# Mutating a minibinder against an H-type lectin domain

The target is an H-type lectin domain-containing protein from a marine sediment metagenome.

Target sequence: MALASEQVGHSELVGGGQTSLHSHAGGGGGPDVKAGNETTITENTTRAVSFTTAFSATPNVVVNFSDASSEISVCAAHTVSTTGFTILVTKSGGGGSANRDVSWIATDAGDP

Starting binder: SKNEKIPNLNLMVQFKDKDGKHNMDQITINPPMTEREIEKAFKKFRKKIKELEKEVSKMTEKEIMKELQKIANEVVKEVKKEENQ

Computed backbone of the complex, before any changes:
């Protein structure tokens, strides 16, 4: 069974959870793409994300908010490894605790 | 490990400008930082963006982005200074 793996879209993955898409465009362990959505991250905290299957090489990770806020909000991925990464979320705060949703895409395809 | 330095850090920022437009964009922190330094930086960053929030209703997208990058740079300098003592 051959799978055509030509689609990667951060915005096309919805809901909480994690998805893995594989590309077979190259030799040497082929690049992987994984994506997920982390829900209900308390402002000014972190969320550890573990990949269900490890990457062969340290991936690049892009994060972005998947919910909206009128207040200044900042998120970042750090401590990226083959097994996971950490999301940081902070918000200017003005009213109550906000729980944020952050979606992410990770790939070890490398950037030319 | 908490002592390993993490290279470049990209911060995704979201805000509303004076025209009510939602903006999403990225700022970058280039000096390598440990996990501890990153956590400390974010606490300082939150404090400074709380003050910026008071002014955003009068600011354009470009002005807000400029201030956010400036704040990020200031916070990193502060954290590095404290951690090198």
């Amino acid at each position: 069974m051959a799978l055509a793996s030509e689609q990667v879209g951060h915005s096309e993955l919805v809901g909480g959870g994690q998805t893995s898409l594989h590309s077979h465009a190259g030799g040497g362990g082929g690049p992987d793409v994984k994506a997920g959505n982390e829900t209900t991250i308390t402002e000014n905290t972190t969320r550890a994300v573990s990949f269900t299957t490890a990457f062969s090489a340290t991936p690049n990770v892009v994060v972005n908010f998947s919910d909206a806020s009128s207040e200044i909000s900042v998120c970042a991925a750090h401590t990226v490894s083959t097994t996971g990464f950490t999301i940081l979320v902070t918000k200017s705060g003005g009213g109550g605790s906000a729980n944020r949703d952050v979606s992410w895409i990770a790939t070890d395809a490398g950037d030319p | 490990s908490k002592n390993e330095k993490i290279p470049n850090l990209n911060l995704m920022v979201q805000f509303k400008d004076k025209d009510g437009k939602h903006n999403m964009d990225q700022i970058t922190i280039n000096p390598p930082m440990t996990e501890r330094e990153i956590e400390k930086a974010f606490k300082k960053f939150r404090k400074k963006i709380k003050e910026l929030e008071k002014e955003v209703s009068k600011m354009t997208e470009k002005e807000i982005m400029k201030e956010l990058q400036k704040i990020a740079n200031e916070v990193v300098k502060e954290v590095k200074k404290e951690e090198n003592q």

All structures and effects on binding described here are computational predictions, not measurements.

## Candidate 1

The binder's first strand receives p.Met12Leu and p.Phe15Leu. Met12 packs against target Asn64 and Cys75, with a backbone hydrogen bond to Cys75, while Phe15 rests on target Ile72.

The candidate comes out behind in the prediction. Leu12 keeps methionine's contacts, but Leu15 only grazes Ile72, and binder Val13 and Ile49 lose hydrophobic contacts. Thinner packing is a plausible cause.

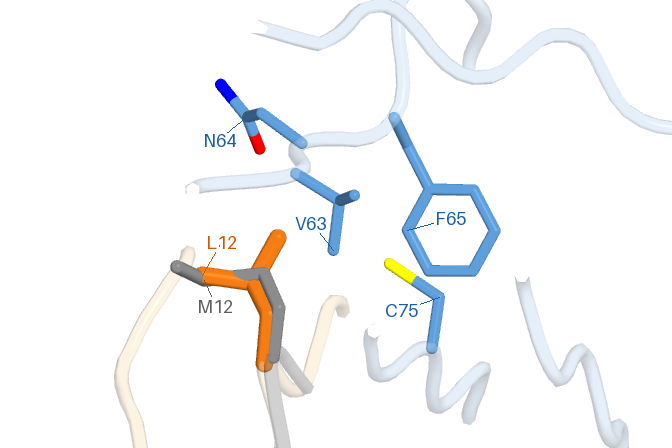
The p.Met12Leu mutation near target Asn64 and Cys75, with the old side chain gray, the new one orange and target residues blue. In every panel, a dashed line is a polar contact in that particular model; the description keeps to bonds found in a majority of the models.

## Candidate 2

In the binder's first helix, p.Phe42Tyr changes a ring lying against target Val74, Leu88 and Thr90, and p.Lys50Leu changes a neighbor of target Ser92.

Binding is predicted to weaken. Leu50 still meets Ser92. Tyr42 hydrogen-bonds to the backbone of target Asn44 and Val89 but leaves Val74, so polar bonds may be a poor exchange for that hydrophobic contact.

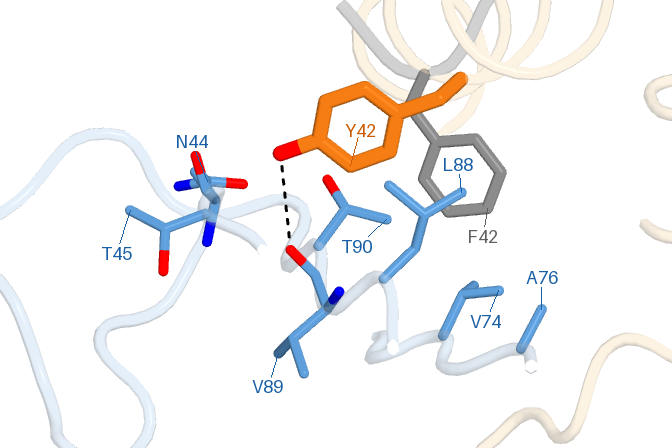
The p.Phe42Tyr mutation among target Asn44, Val74, Leu88, Val89 and Thr90.

## Candidate 3

The mutations p.Phe15Tyr and p.Val56Ile enlarge a strand residue and a helix residue that both touch target Ile72.

The prediction is essentially level, and the incumbent stays. Both replacements still reach Ile72, which appears to tolerate slightly larger partners.

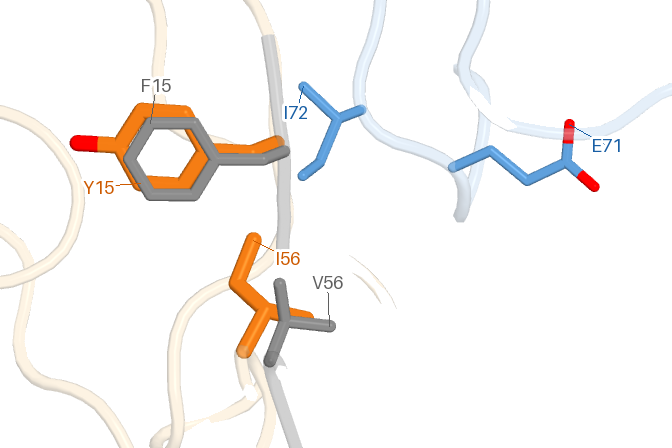
The p.Phe15Tyr and p.Val56Ile mutations beside target Glu71 and Ile72.

## Candidate 4

Next come p.Leu52Tyr and p.Glu53Met, in the first helix. Leu52 touches target Ile72. Glu53 lies against target Glu71, Ile72 and Ser92, hydrogen-bonding to Ser92 and the Ile72 backbone.

The modelled interaction gets weaker. Tyr52 finds no stable partner, and Met53 retains only Glu71. Lost hydrogen bonds and lost packing around Ile72 probably both contribute.

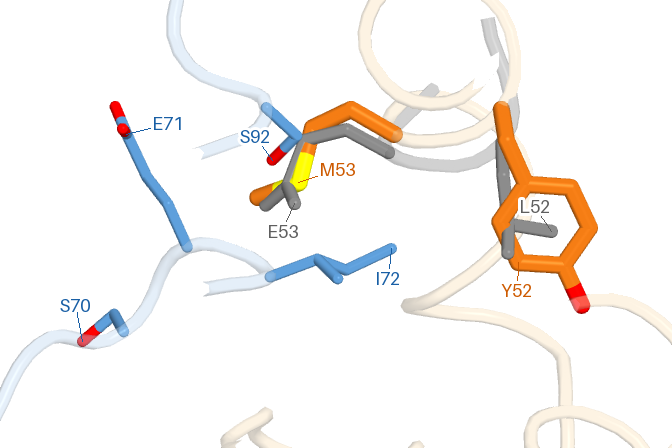
The p.Glu53Met and p.Leu52Tyr mutations near target Glu71, Ile72 and Ser92.

## Candidate 5

With p.Phe42Val and p.Glu53Val, valine replaces both the ring on target Val74, Leu88 and Thr90 and the hydrogen-bonding partner of target Ile72 and Ser92.

The pair is expected to hurt binding. Val42 reaches only Leu88, while Val53 touches Ile72 and Ser92 without bonding to them. Valine seems too small for the first site and too nonpolar for the second.

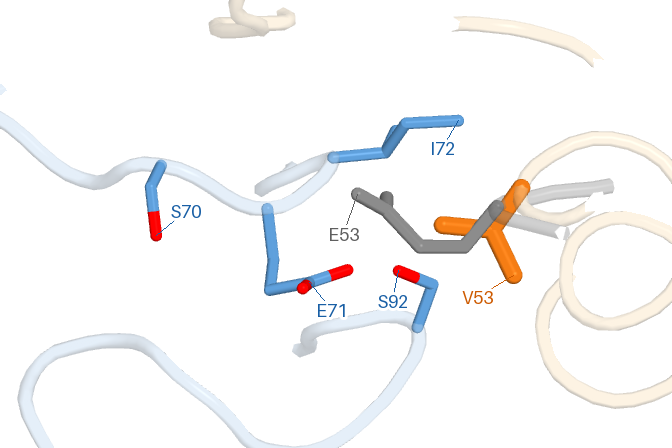
The p.Glu53Val mutation beside target Ile72 and Ser92.

## Candidate 6

Here p.Met12Gly removes the strand side chain lying on target Asn64 and Cys75, and p.Glu53Gln neutralizes the helix residue beside target Glu71, Ile72 and Ser92.

This candidate comes out ahead in the prediction and becomes the incumbent. Gly12 preserves the backbone bond to Cys75. Gln53 keeps glutamate's hydrogen bonds and adds one to the backbone of target Ser70. An amide can donate as well as accept hydrogen bonds, and it avoids repelling Glu71. That may explain the gain, although neither mutation is tested alone.

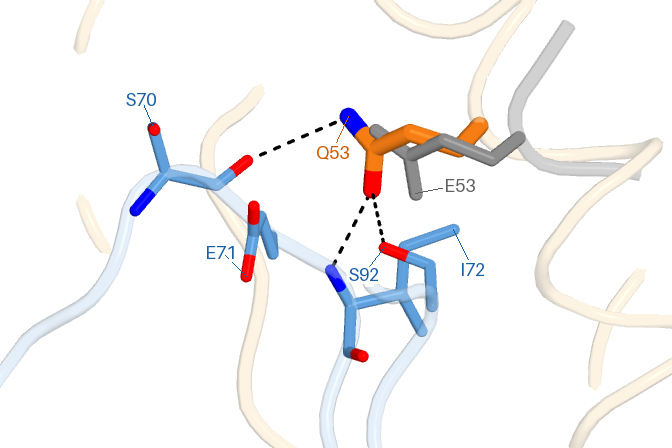
The p.Glu53Gln mutation among target Ser70, Glu71, Ile72 and Ser92.

## Candidate 7

The new incumbent receives p.Gln14Leu and p.Phe45Asn. Gln14, in the first strand, packs against target Phe65, Ala68 and Ser69, pairs with the Ser73 backbone, and hydrogen-bonds to Arg100 and the Ser69 backbone. Helix residue Phe45 only brushes target Thr90.

The candidate falls far behind in the prediction, with no reliable placement on the target. Leucine cannot make glutamine's side-chain hydrogen bonds, and losing Phe45 might also disturb the binder's own packing.

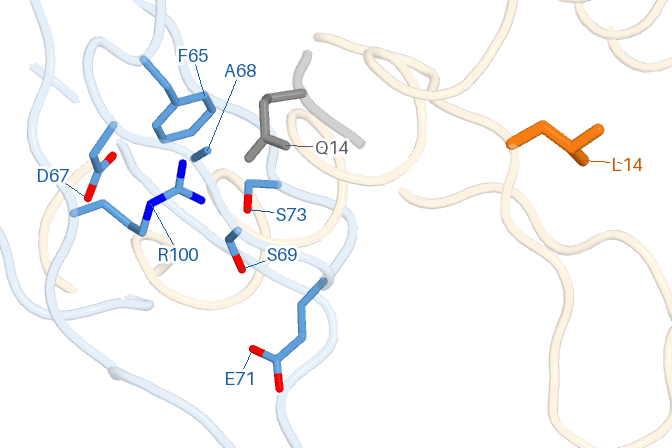
The p.Gln14Leu variant laid onto the earlier design's pose, near target Phe65, Ser69, Ser73 and Arg100.

## Candidate 8

In the first helix, p.Ile38Val shortens a residue touching target His78. In the second, p.Leu68Pro replaces one that scarcely reaches target Ile72.

Predicted binding is much weaker, and no dependable binding mode emerges. Proline lacks the backbone hydrogen that a helix needs, so damage to the fold is a reasonable suspicion.

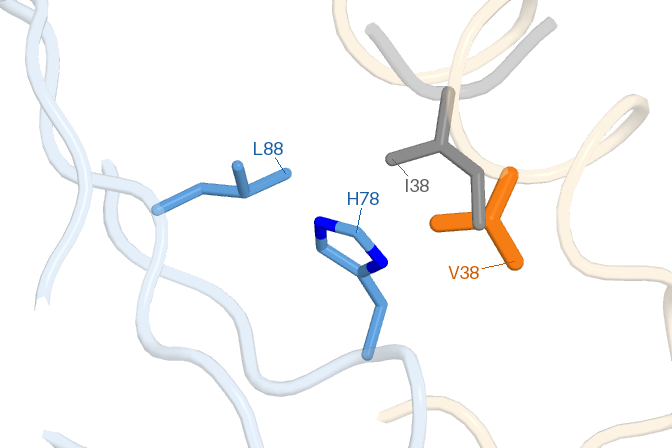
The p.Ile38Val mutation near target His78 and Leu88.

## Candidate 9

The mutation p.Gly12Met restores a side chain where only the backbone meets target Cys75. Alongside it, p.Gln53Asp replaces the amide bonded to target Ser70, Ile72 and Ser92.

The modelled interaction weakens. Met12 regains its packing, but binder Asp25 and Gln26 lose hydrogen bonds to target Asn64 and Val63. Asp53 keeps only the Ser92 hydrogen bond and is probably too short to reach the loop backbone.

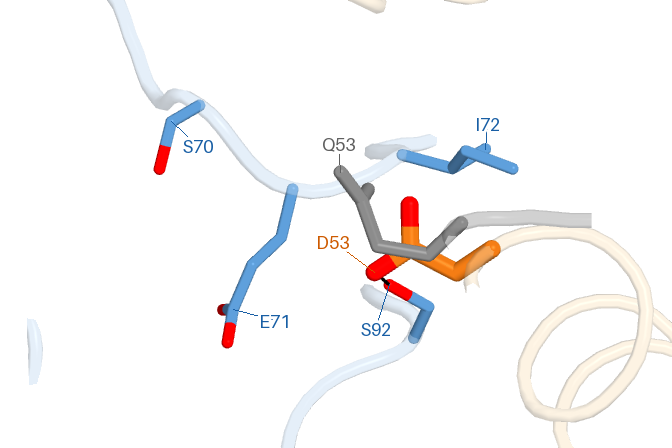
The p.Gln53Asp mutation near target Ser70, Ile72 and Ser92.

## Candidate 10

The binder's strands receive p.Gln14Glu and p.His22Ile. Gln14 hydrogen-bonds to target Ser69, Ser73 and Arg100. His22 touches target Ala68 and bonds to the Ser69 backbone.

Predicted binding is about unchanged, so the incumbent remains. Glu14 forms a salt bridge with Arg100 but sits near the like charge of target Asp67, and Ile22 hardly engages the loop. These effects may cancel.

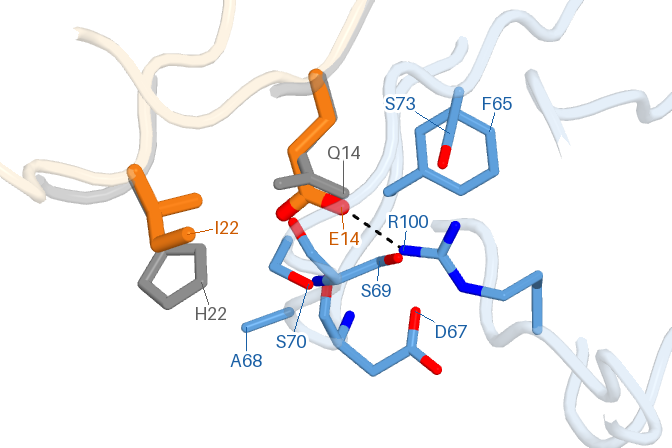
The p.Gln14Glu and p.His22Ile mutations near target Asp67, Ala68, Ser69 and Arg100.

## Candidate 11

The mutations p.Leu11Val and p.Val13Asp alter first-strand residues that both lie against target Val74.

They are expected to hurt greatly, and the binder has no trustworthy docked position. Burying aspartate's charge against a hydrophobic surface is the likelier problem, though shortening Leu11 may add to it.

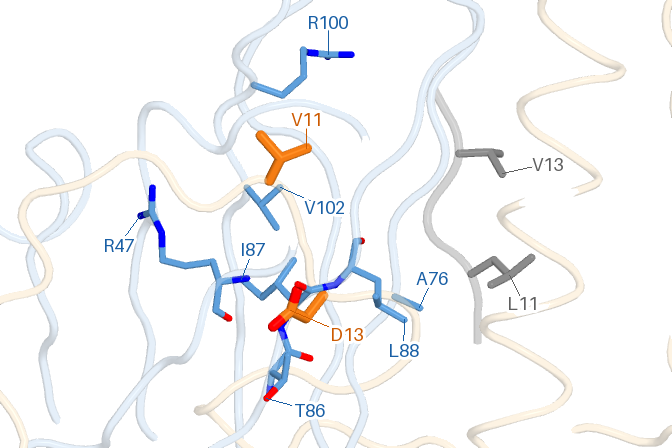
The p.Val13Asp and p.Leu11Val variant laid onto the earlier design's pose, with target Ala76, Ile87, Leu88 and Arg100.

## Candidate 12

The first helix receives p.Arg46His and p.Ile49Trp. Arg46 forms a salt bridge with target Glu43 and a hydrogen bond with Asn44. Ile49 packs against target Ile72, Lys91 and Ser92.

The candidate is predicted to bind far more weakly. His46 bonds to the Lys91 backbone but loses both earlier partners. Trp49 extends to target Val74 and Thr90, yet broader contact need not mean a better fit. Its bulk may crowd the site, compounding the lost charge pairing.

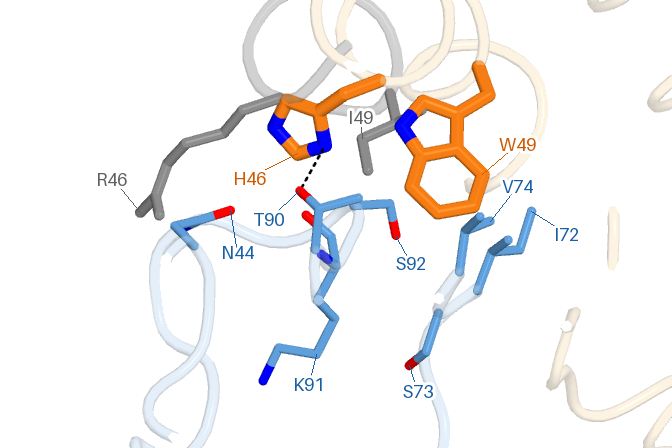
The p.Ile49Trp and p.Arg46His mutations near target Asn44, Ile72, Val74 and Lys91.

## Candidate 13

The same positions receive p.Arg46Lys and p.Ile49Leu, again replacing the partner of target Glu43 and Asn44 and the residue against target Ile72, Lys91 and Ser92.

Binding is predicted to tighten, and this becomes the incumbent. Lys46 keeps the Glu43 salt bridge and bonds to the backbone of target Lys91 and Gly93. Leu49 shifts from Ile72 to Val74. Together they seem to improve the fit while preserving charge and size.

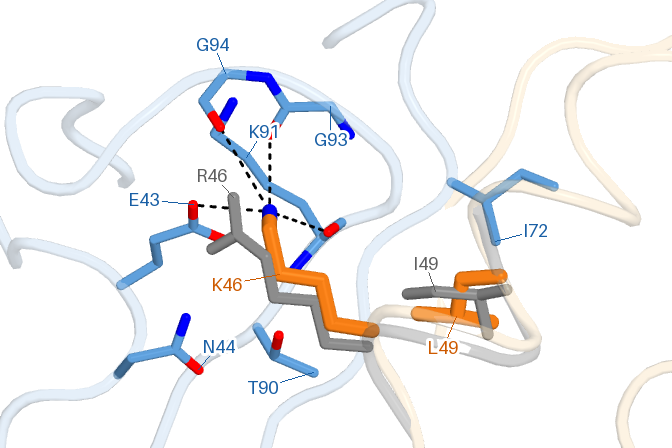
The p.Arg46Lys and p.Ile49Leu mutations near target Glu43, Ile72, Lys91 and Gly93.

## Candidate 14

Now p.Gln14Glu, at the partner of target Ser69 and Arg100, accompanies p.Phe42Arg. In this incumbent, Phe42 spans target Val74 to Ala76 and Leu88 to Thr90.

The modelled interaction gets much weaker. Glu14 again pairs with Arg100, but Arg42 abandons Val74 to Ala76, and binder contacts with target His78 and Thr79 are lost. Since Glu14 appears tolerated in candidate 10, suspicion falls mainly on placing arginine in a hydrophobic patch.

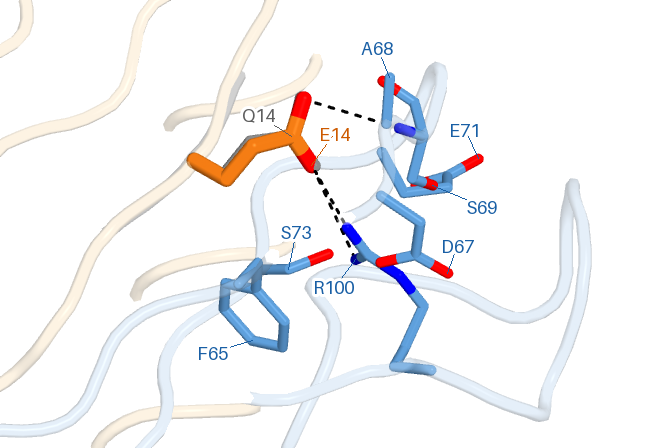
The p.Gln14Glu mutation near target Phe65, Ser69, Ser73 and Arg100.

## Candidate 15

The mutation p.Lys16Arg changes a strand residue touching target Ser70, while p.Phe45Met changes a helix residue that skims target Val74 and Thr90.

The prediction barely moves, and neither is carried forward. Arg16 still meets Ser70 and Met45 settles against Val74, suggesting that similar chemistry suffices at both sites.

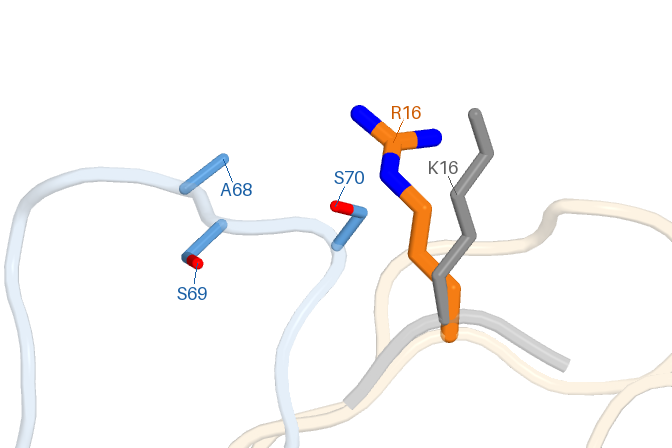
The p.Lys16Arg mutation beside target Ala68, Ser69 and Ser70.

## Candidate 16

Here p.His22Gln replaces a second-strand residue against target Ala68 and Ser69, and p.Phe42Arg replaces the ring across the target's Val74 and Leu88 strands.

The candidate comes out behind in the prediction. Gln22 touches Ala68 and bonds to the Ser69 backbone. Arg42 bonds to the backbone of target Asn44 but packs only against Thr90, again implicating lost hydrophobic coverage. The contacts do not clearly explain why the setback is smaller than in candidate 14.

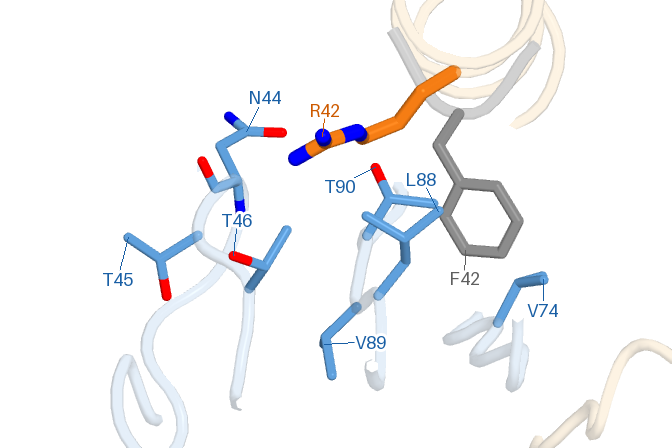
The p.Phe42Arg mutation among target Asn44, Val74, Leu88 and Thr90.

## The resulting design

Candidate 13 is the best overall, carrying p.Met12Gly, p.Arg46Lys, p.Ile49Leu and p.Glu53Gln. It is predicted to bind far more tightly than the starting binder, with a confidently modelled interface.

Final binder: SKNEKIPNLNLGVQFKDKDGKHNMDQITINPPMTEREIEKAFKKFKKKLKELQKEVSKMTEKEIMKELQKIANEVVKEVKKEENQ

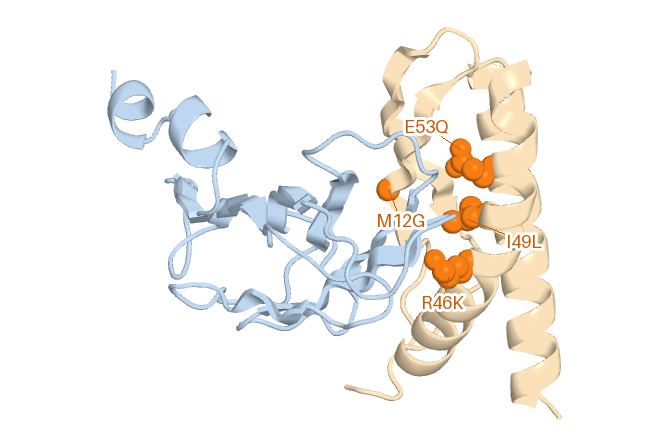
The final complex, with the target pale blue, the binder pale orange and side chains that differ from the start as orange spheres.

## What the predictions favor

The predictions favor a binder strand paired with the backbone of target Ser73 and Cys75, beside a helix covering the neighboring hydrophobic surface. Binder position 12 needs no side chain for this pairing. Phenylalanine suits position 42, over target Val74 and Leu88, with leucine at 49 and nonpolar residues at 11 and 13. Target Ile72 is best covered by an aromatic ring at binder position 15 and aliphatic side chains at 52 and 56.

Around this patch, the favored binder residues are polar: glutamine, or perhaps glutamate, at 14 for target Ser69 and Arg100; lysine at 46 for target Glu43 and the Lys91 and Gly93 backbone; and glutamine at 53 for target Ser70, Ile72 and Ser92.

Because mutations come in pairs, individual blame remains an inference. Still, the predictions argue against charge at binder positions 13 and 42, a small side chain or tyrosine at 42, great bulk at 49, nonpolar residues at 14 and 53, aspartate at 53, and proline within a helix.